Client: The target is a PIN domain-containing protein from a Flavobacteriales bacterium: MMRVLVDSDVVIAAMAGNEDQSASSTVVMNALSAGAFTGLTTPILLANIMYILGNKWRVSRKYQDRPRVARAMNSLLPMFTLLPVNMADFYASLASEFADLEDAVQHSAAVHAGNVDAILTCNVKDYRTASLP

The starting design is a nanobody: QVQLQESGGGLVQAGGSLRLSCAAAGRTFRILLMGWFRQAPGKEREFVGTMVSKNGKTYYADSVKGRFIISRDNAKNTVYLQMNSLKPEDTAVYYCAALAISLSSGIVHVYWGQGTQVTVSS

The two are predicted to dock like this:
Amino acid sequence: MMRVLVDSDVVIAAMAGNEDQSASSTVVMNALSAGAFTGLTTPILLANIMYILGNKWRVSRKYQDRPRVARAMNSLLPMFTLLPVNMADFYASLASEFADLEDAVQHSAAVHAGNVDAILTCNVKDYRTASLP
Amino acid sequence: QVQLQESGGGLVQAGGSLRLSCAAAGRTFRILLMGWFRQAPGKEREFVGTMVSKNGKTYYADSVKGRFIISRDNAKNTVYLQMNSLKPEDTAVYYCAALAISLSSGIVHVYWGQGTQVTVSS
Repeated sequence: MMRVLVDSDVVIAAMAGNEDQSASSTVVMNALSAGAFTGLTTPILLANIMYILGNKWRVSRKYQDRPRVARAMNSLLPMFTLLPVNMADFYASLASEFADLEDAVQHSAAVHAGNVDAILTCNVKDYRTASLP
Repeated sequence: QVQLQESGGGLVQAGGSLRLSCAAAGRTFRILLMGWFRQAPGKEREFVGTMVSKNGKTYYADSVKGRFIISRDNAKNTVYLQMNSLKPEDTAVYYCAALAISLSSGIVHVYWGQGTQVTVSS
């Protein structure tokens, strides 16, 4: 079974994106839900999803629509297998040549797992597999 | 890259049937999933149904369950949408979509066809 790390931007696009991003991300989420591949995530990616959705879904300028965010997260969590993120991944990120340190942590966690076949993201520029270990 | 070509659209009377096909062509790729979406005038593109390439398992939107059937050719890279008991509400441009990995680059992408018009007259 192909194991794919799904970046938070893909999930956010499916849940709260504009029409163009939503359609393609919906294909991805349908594939994940249907078991076409094993979906992987990290604690950092999950926290990022919660944060971004909480910012997008508000009942007022001061307050998030927490019940809506909770419903979304409860539907997402069963779809994924969690990859651990260790302190070593943060050190590797800081020592890396990655322009985006958060992306570097995700790549390090994928390398640590040793069995990640691909990373799926809306940001194509950072998604290159020239030398995935 | 993967190119998707829909065919089989047209005009049909309510209660009739139509079969759409989607052929995938391109260099060195593996399709993980193929599916069908549709877009009626003035509406957002909506999910119709999908098939997982590995095991052939199908999933459908509630609005089409029991009426539409996705199948594939064993020669592969072609999926079909058999649309039965068609209603005027099924009138839309139907798009094929595929989730595929390029074997040369390892990059996973969603690919879309150009669309085929289905018109159901009352």

How does it sit?

Consultant: All structures and outcomes here are computed, not measured. Numbering is sequential along each chain, with no antibody scheme.

The binder's framework residues Phe37, Phe47 and Trp112, with Val110 of CDR3, cover the target helix carrying Ala23, Val27 and Asn30. CDR1 and CDR2 meet target Ala31, Ala34 and Ala36, while CDR3 also reaches target Met2, Phe37, Leu120 and Tyr127.

Client: In round one, is the L33T, Y59E variant a weaker or stronger partner?

Consultant: Stronger, by prediction, so both mutations carry forward. In CDR1, Thr33 keeps leucine's contact with target Ala31 but gives up Ala36. In CDR2, Glu59 still meets target Ala34 and adds a hydrogen bond to Ser33. Either mutation could be responsible.

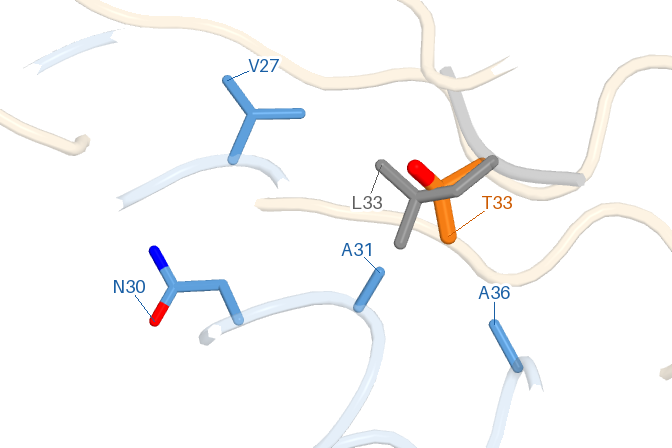
L33T beside target Ala31 and Ala36, with the old side chain gray, the new one orange and target residues blue. Here and below, any dashes link polar atoms that lie close in one sampled model; the text follows the consensus of the predictions, so the two can differ.

Client: Is binding diminished with L99V?

Consultant: Yes, predicted binding is diminished, so Leu99 stays. This CDR3 leucine rests against target Phe37, whereas valine meets Val27 and the binder shifts. The shorter side chain probably cannot reach the aromatic ring.

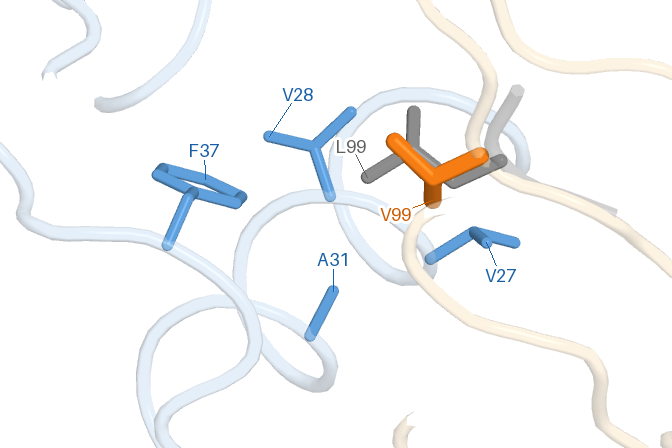
L99V with target Val27 and Phe37.

Client: Would swapping the best design so far for the V52T, V110L variant improve our hit?

Consultant: No, a large predicted setback. Val52 in CDR2 normally touches target Ala34 and Ala36, and Val110 lies against target Ser24 and Val27. The variant cannot be placed reliably, so contacts cannot show whether polarity at 52 or bulk at 110 is responsible.

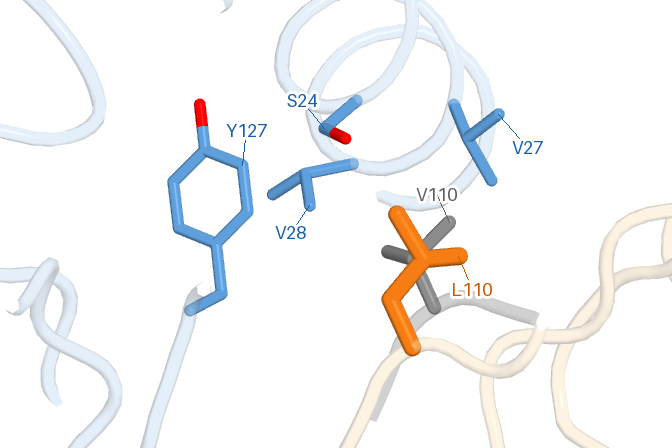
V110L with target Ser24, Val27 and Val28.

Client: Say whether A97W raises binding.

Consultant: It doesn't; it sharply lowers predicted binding. Ala97, at the base of CDR3, only grazes target Val27. With tryptophan no dependable complex emerges, perhaps because its double ring cannot fit there.

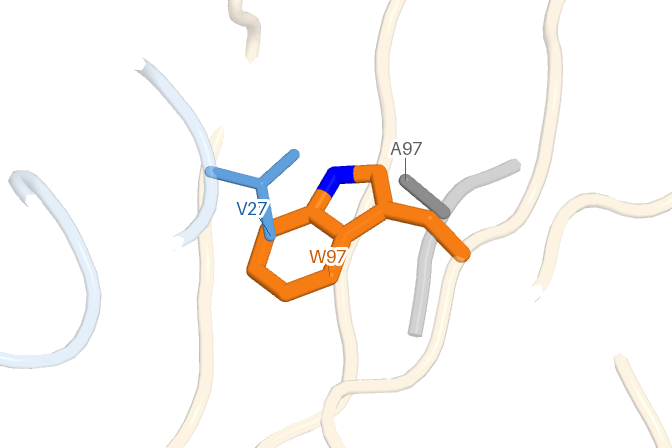
A97W beside target Val27.

Client: What would you expect from G106R?

Consultant: Expect stronger binding, probably, and this becomes the best design so far. Gly106 in CDR3 has no lasting contact. Arginine lies against target Asp117 and Leu132 and hydrogen-bonds to the backbone of Val116, Asp117 and Pro133. Its long, positive side chain seems suited to those loop carbonyls. Binder residues 106 and 108 also gain backbone hydrogen bonds with target Ile119, fastening CDR3 along that strand.

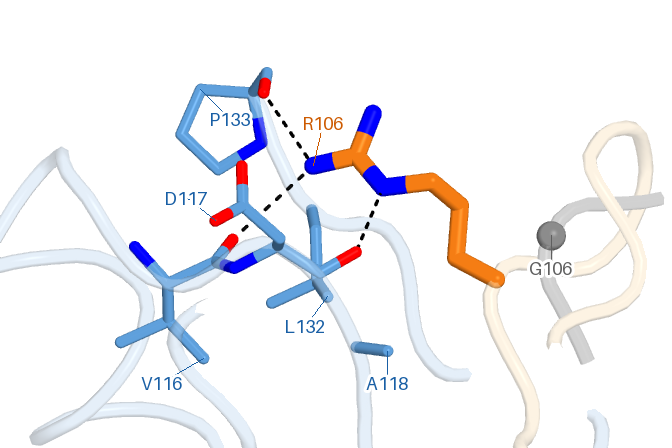
G106R with target Val116, Asp117, Leu132 and Pro133.

Client: Is the T33F, K57I, L99V variant a weaker or stronger partner?

Consultant: Apparently neither, as modelled, so none is kept. Phe33 extends beyond threonine's contact with target Ala31 to Val27, Asn30 and Ala36. Ile57 in CDR2 loses lysine's faint touch on target Ala34, and Val99 again trades target Phe37 for Val27. Framework contacts with target Glu19, Thr26 and Asn30 disappear, so gains and losses may cancel.

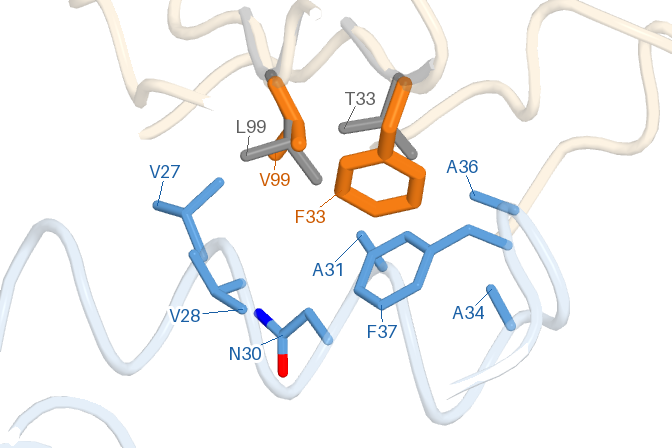
T33F and L99V with target Val27, Asn30, Ala31 and Phe37.

Client: Is binding diminished with L32M and H109V?

Consultant: Yes, greatly diminished in the prediction. Beforehand, Leu32 in CDR1 brushes target Met2, Ala36 and Phe37, and His109 in CDR3 leans on target Val124. The variant's placement is too uncertain for contacts to explain the drop.

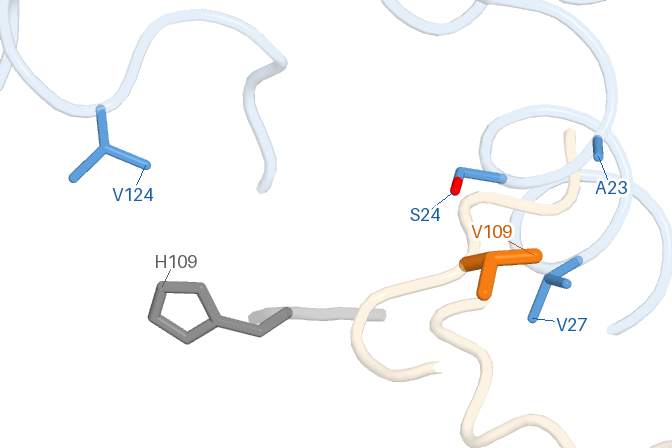
H109V, overlaid on the earlier design's pose, with target Ser24 and Val124.

Client: Would switching to E59L with I107M improve our hit?

Consultant: No, it's predicted to be a lateral change, and neither is kept. Position 59 moves from target Ala34 to Asn30. In CDR3, Met107 keeps isoleucine's contact with target Val124 and adds Ile119 and Tyr127, without evident net benefit.

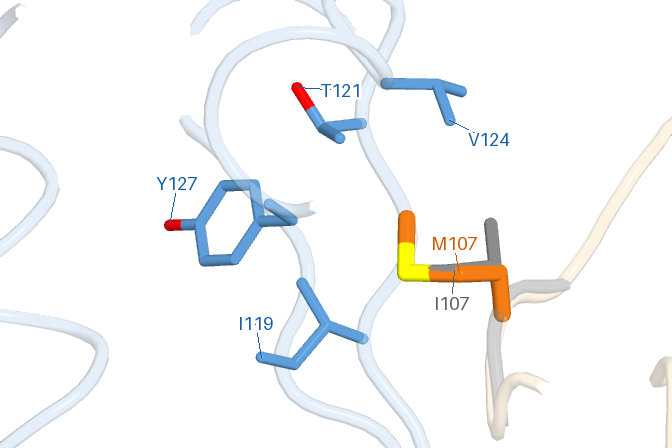
I107M with target Ile119, Val124 and Tyr127.

Client: Say whether V108Y with V110L raises binding.

Consultant: It doesn't; computed binding falls steeply, with no trustworthy pose. Val108 in CDR3 nestles against target strand residues Val4 and Leu120, while Val110 faces the helix. Larger side chains may crowd these sites, though their effects cannot be separated here.

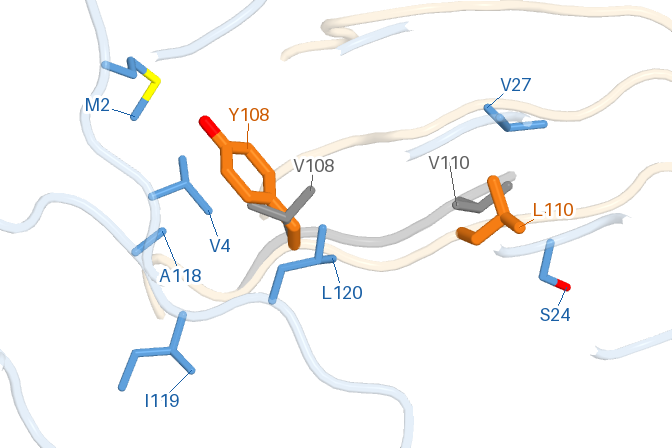
V108Y and V110L with target Val4, Ser24, Val27 and Leu120.

Client: What would you expect from K54S, E59Y and I101V together?

Consultant: Expect stronger binding, probably; all three carry forward. Ser54 in CDR2 drops lysine's glancing contact with target Met1. The restored Tyr59 meets target Ala34, as glutamate does. In CDR3, Val101 keeps target Met2 but loses Ala118. Binder Phe47 and Val52 also lose contacts, so the interface offers no clear explanation for the gain.

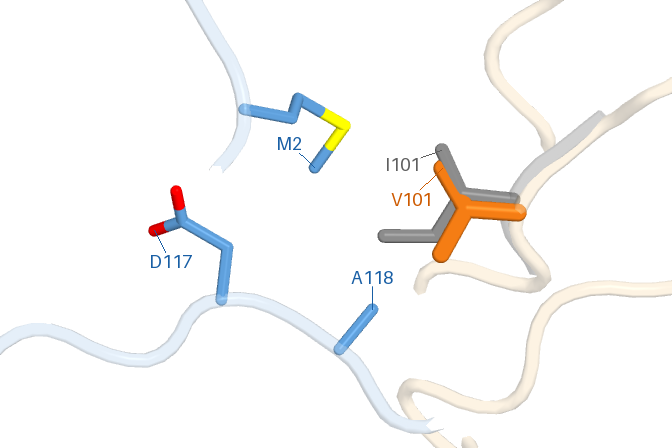
I101V with target Met2 and Ala118.

Client: Is the A97Y variant a weaker or stronger partner?

Consultant: Apparently neither, by prediction, so Ala97 stays. Tyrosine turns alanine's light touch on target Val27 into real packing, and binder Leu99 reaches Val27 too. Given the tryptophan result, the site seems to tolerate a single ring without rewarding it.

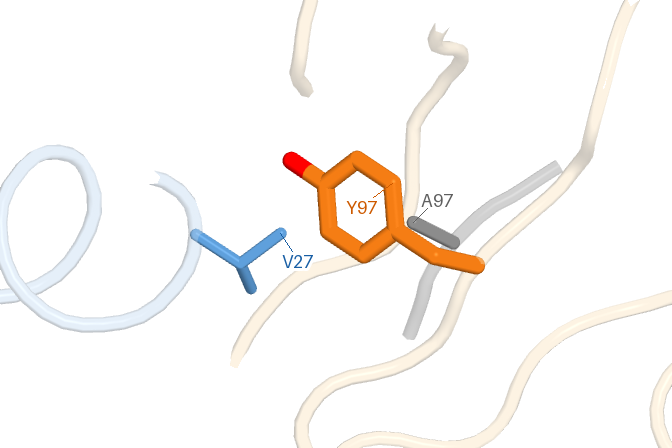
A97Y beside target Val27.

Client: Is binding diminished with V108I?

Consultant: Yes, modelled binding is diminished. Isoleucine keeps target Val4 and Leu120 and adds Met2, but loses the backbone hydrogen bond with Ile119. Binder Arg106 also loses its bond to target Asp117. The extra bulk plausibly lifts CDR3 off the strand.

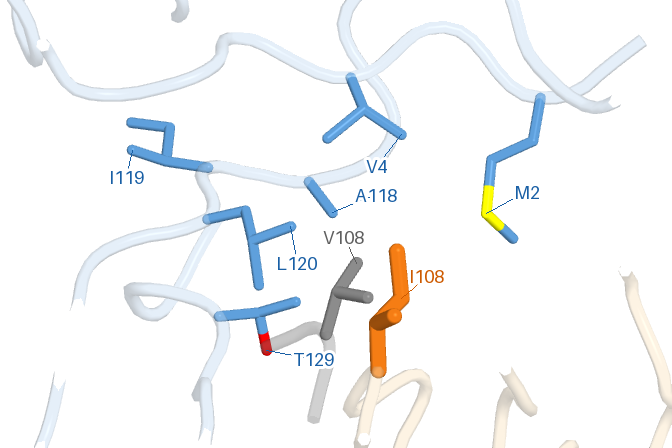
V108I with target Met2, Val4, Ile119 and Leu120.

Client: Would adopting R30E, R106L and I107L improve our hit?

Consultant: No, a predicted setback. Glu30 in CDR1 only skims target Met2, where arginine rests firmly. Leu106 retains the backbone bond with target Ile119 but loses Asp117 and Leu132, while Leu107 settles more fully against Ile119. Losing either arginine could account for the decline.

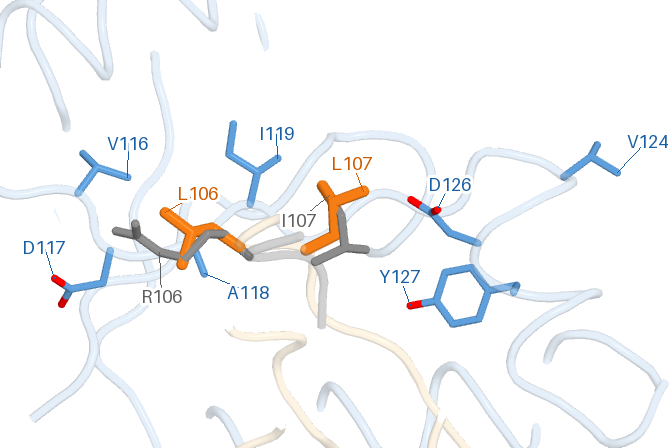
R106L and I107L with target Asp117, Ile119 and Val124.

Client: Say whether combining R106L, H109V and V110T raises binding.

Consultant: It doesn't; predicted binding is far lower. Leu106 touches target Ala118 and Leu132 but lacks arginine's hydrogen bond to Asp117. Val109 lets go of target Val124. Thr110 still meets target Ser24 and Val27, though its hydroxyl may suit that spot less than valine's methyl. All three could contribute.

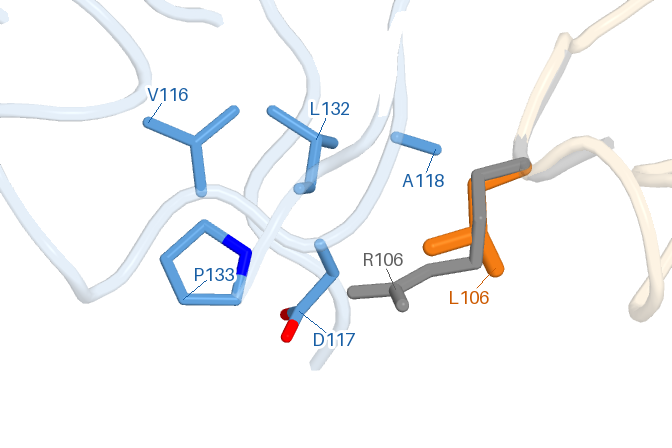
R106L with target Asp117, Ala118 and Leu132.

Client: What would you expect from Y59F, H109Y and V110M?

Consultant: Expect much weaker binding, likely. Each position keeps its partners, and Phe59 adds target Asn30. However, binder Phe37 loses target Thr26, Leu99 loses target Phe37, and Trp112 loses its hydrogen bond to target Ser24. The longer Met110 may disturb the fit along the helix, but its effect is not isolated.

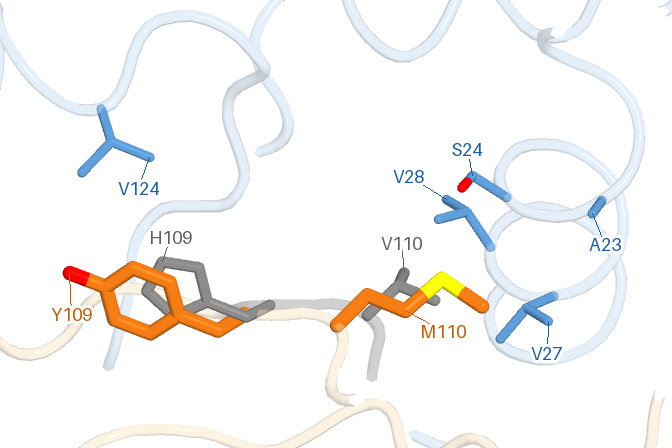
V110M and H109Y with target Ser24, Val27 and Val124.

Client: Is the S104E, I107R, H109S variant a weaker or stronger partner?

Consultant: Apparently neither, as computed, so none is kept. Position 104 in CDR3 makes no stable contact either way, Arg107 grazes the target much as isoleucine does, and Ser109 gives up target Val124. That histidine contact therefore seems dispensable, at least in this combination.

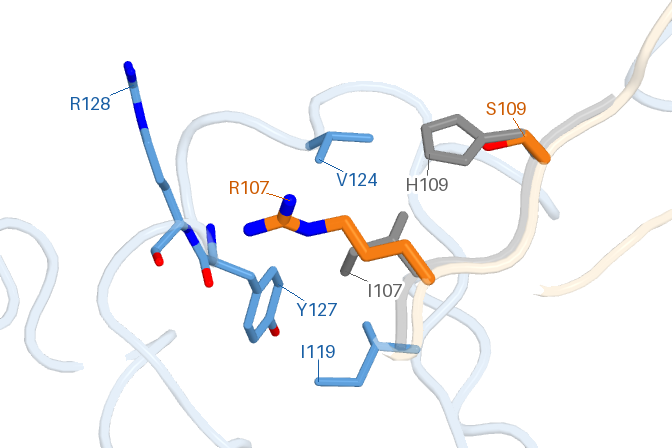
I107R and H109S with target Ile119, Val124 and Arg128.

Client: Which design ranks highest overall?

Consultant: The one from round ten, predicted to bind far better than the start. It carries L33T, K54S, I101V and G106R, with tyrosine back at 59: QVQLQESGGGLVQAGGSLRLSCAAAGRTFRILTMGWFRQAPGKEREFVGTMVSSNGKTYYADSVKGRFIISRDNAKNTVYLQMNSLKPEDTAVYYCAALAVSLSSRIVHVYWGQGTQVTVSS

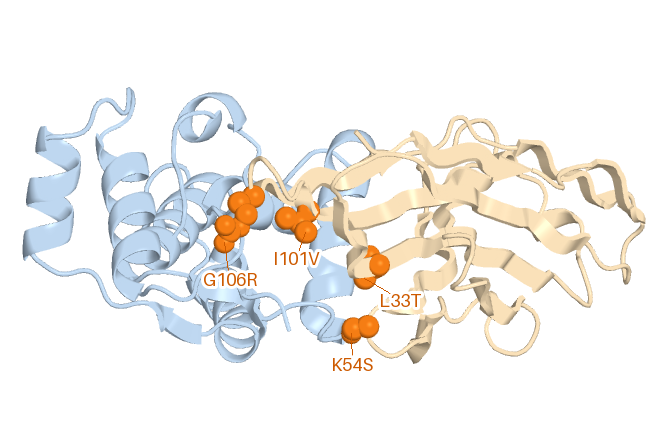
The whole final complex, with the target pale blue, the binder pale orange and side chains that differ from the start as orange spheres.

Client: What does this target want from a binder?

Consultant: The predictions favor a CDR3 paired backbone to backbone with target Ile119. That means arginine at 106 to hydrogen-bond with the Asp117 loop, and a compact valine at 108 against target Val4 and Leu120. Along the helix, they favor hydrophobic cover of target Val27 by binder Phe37, Val110 and Trp112, with Leu99 long enough to reach target Phe37. Binder positions 59, 104 and 107 appear more permissive.

They argue against enlarging 108, shortening 99, placing tryptophan at 97 or replacing Arg106 with leucine. Every variant altering Val110 also fares far worse, though always alongside other mutations, so valine is the safest choice there.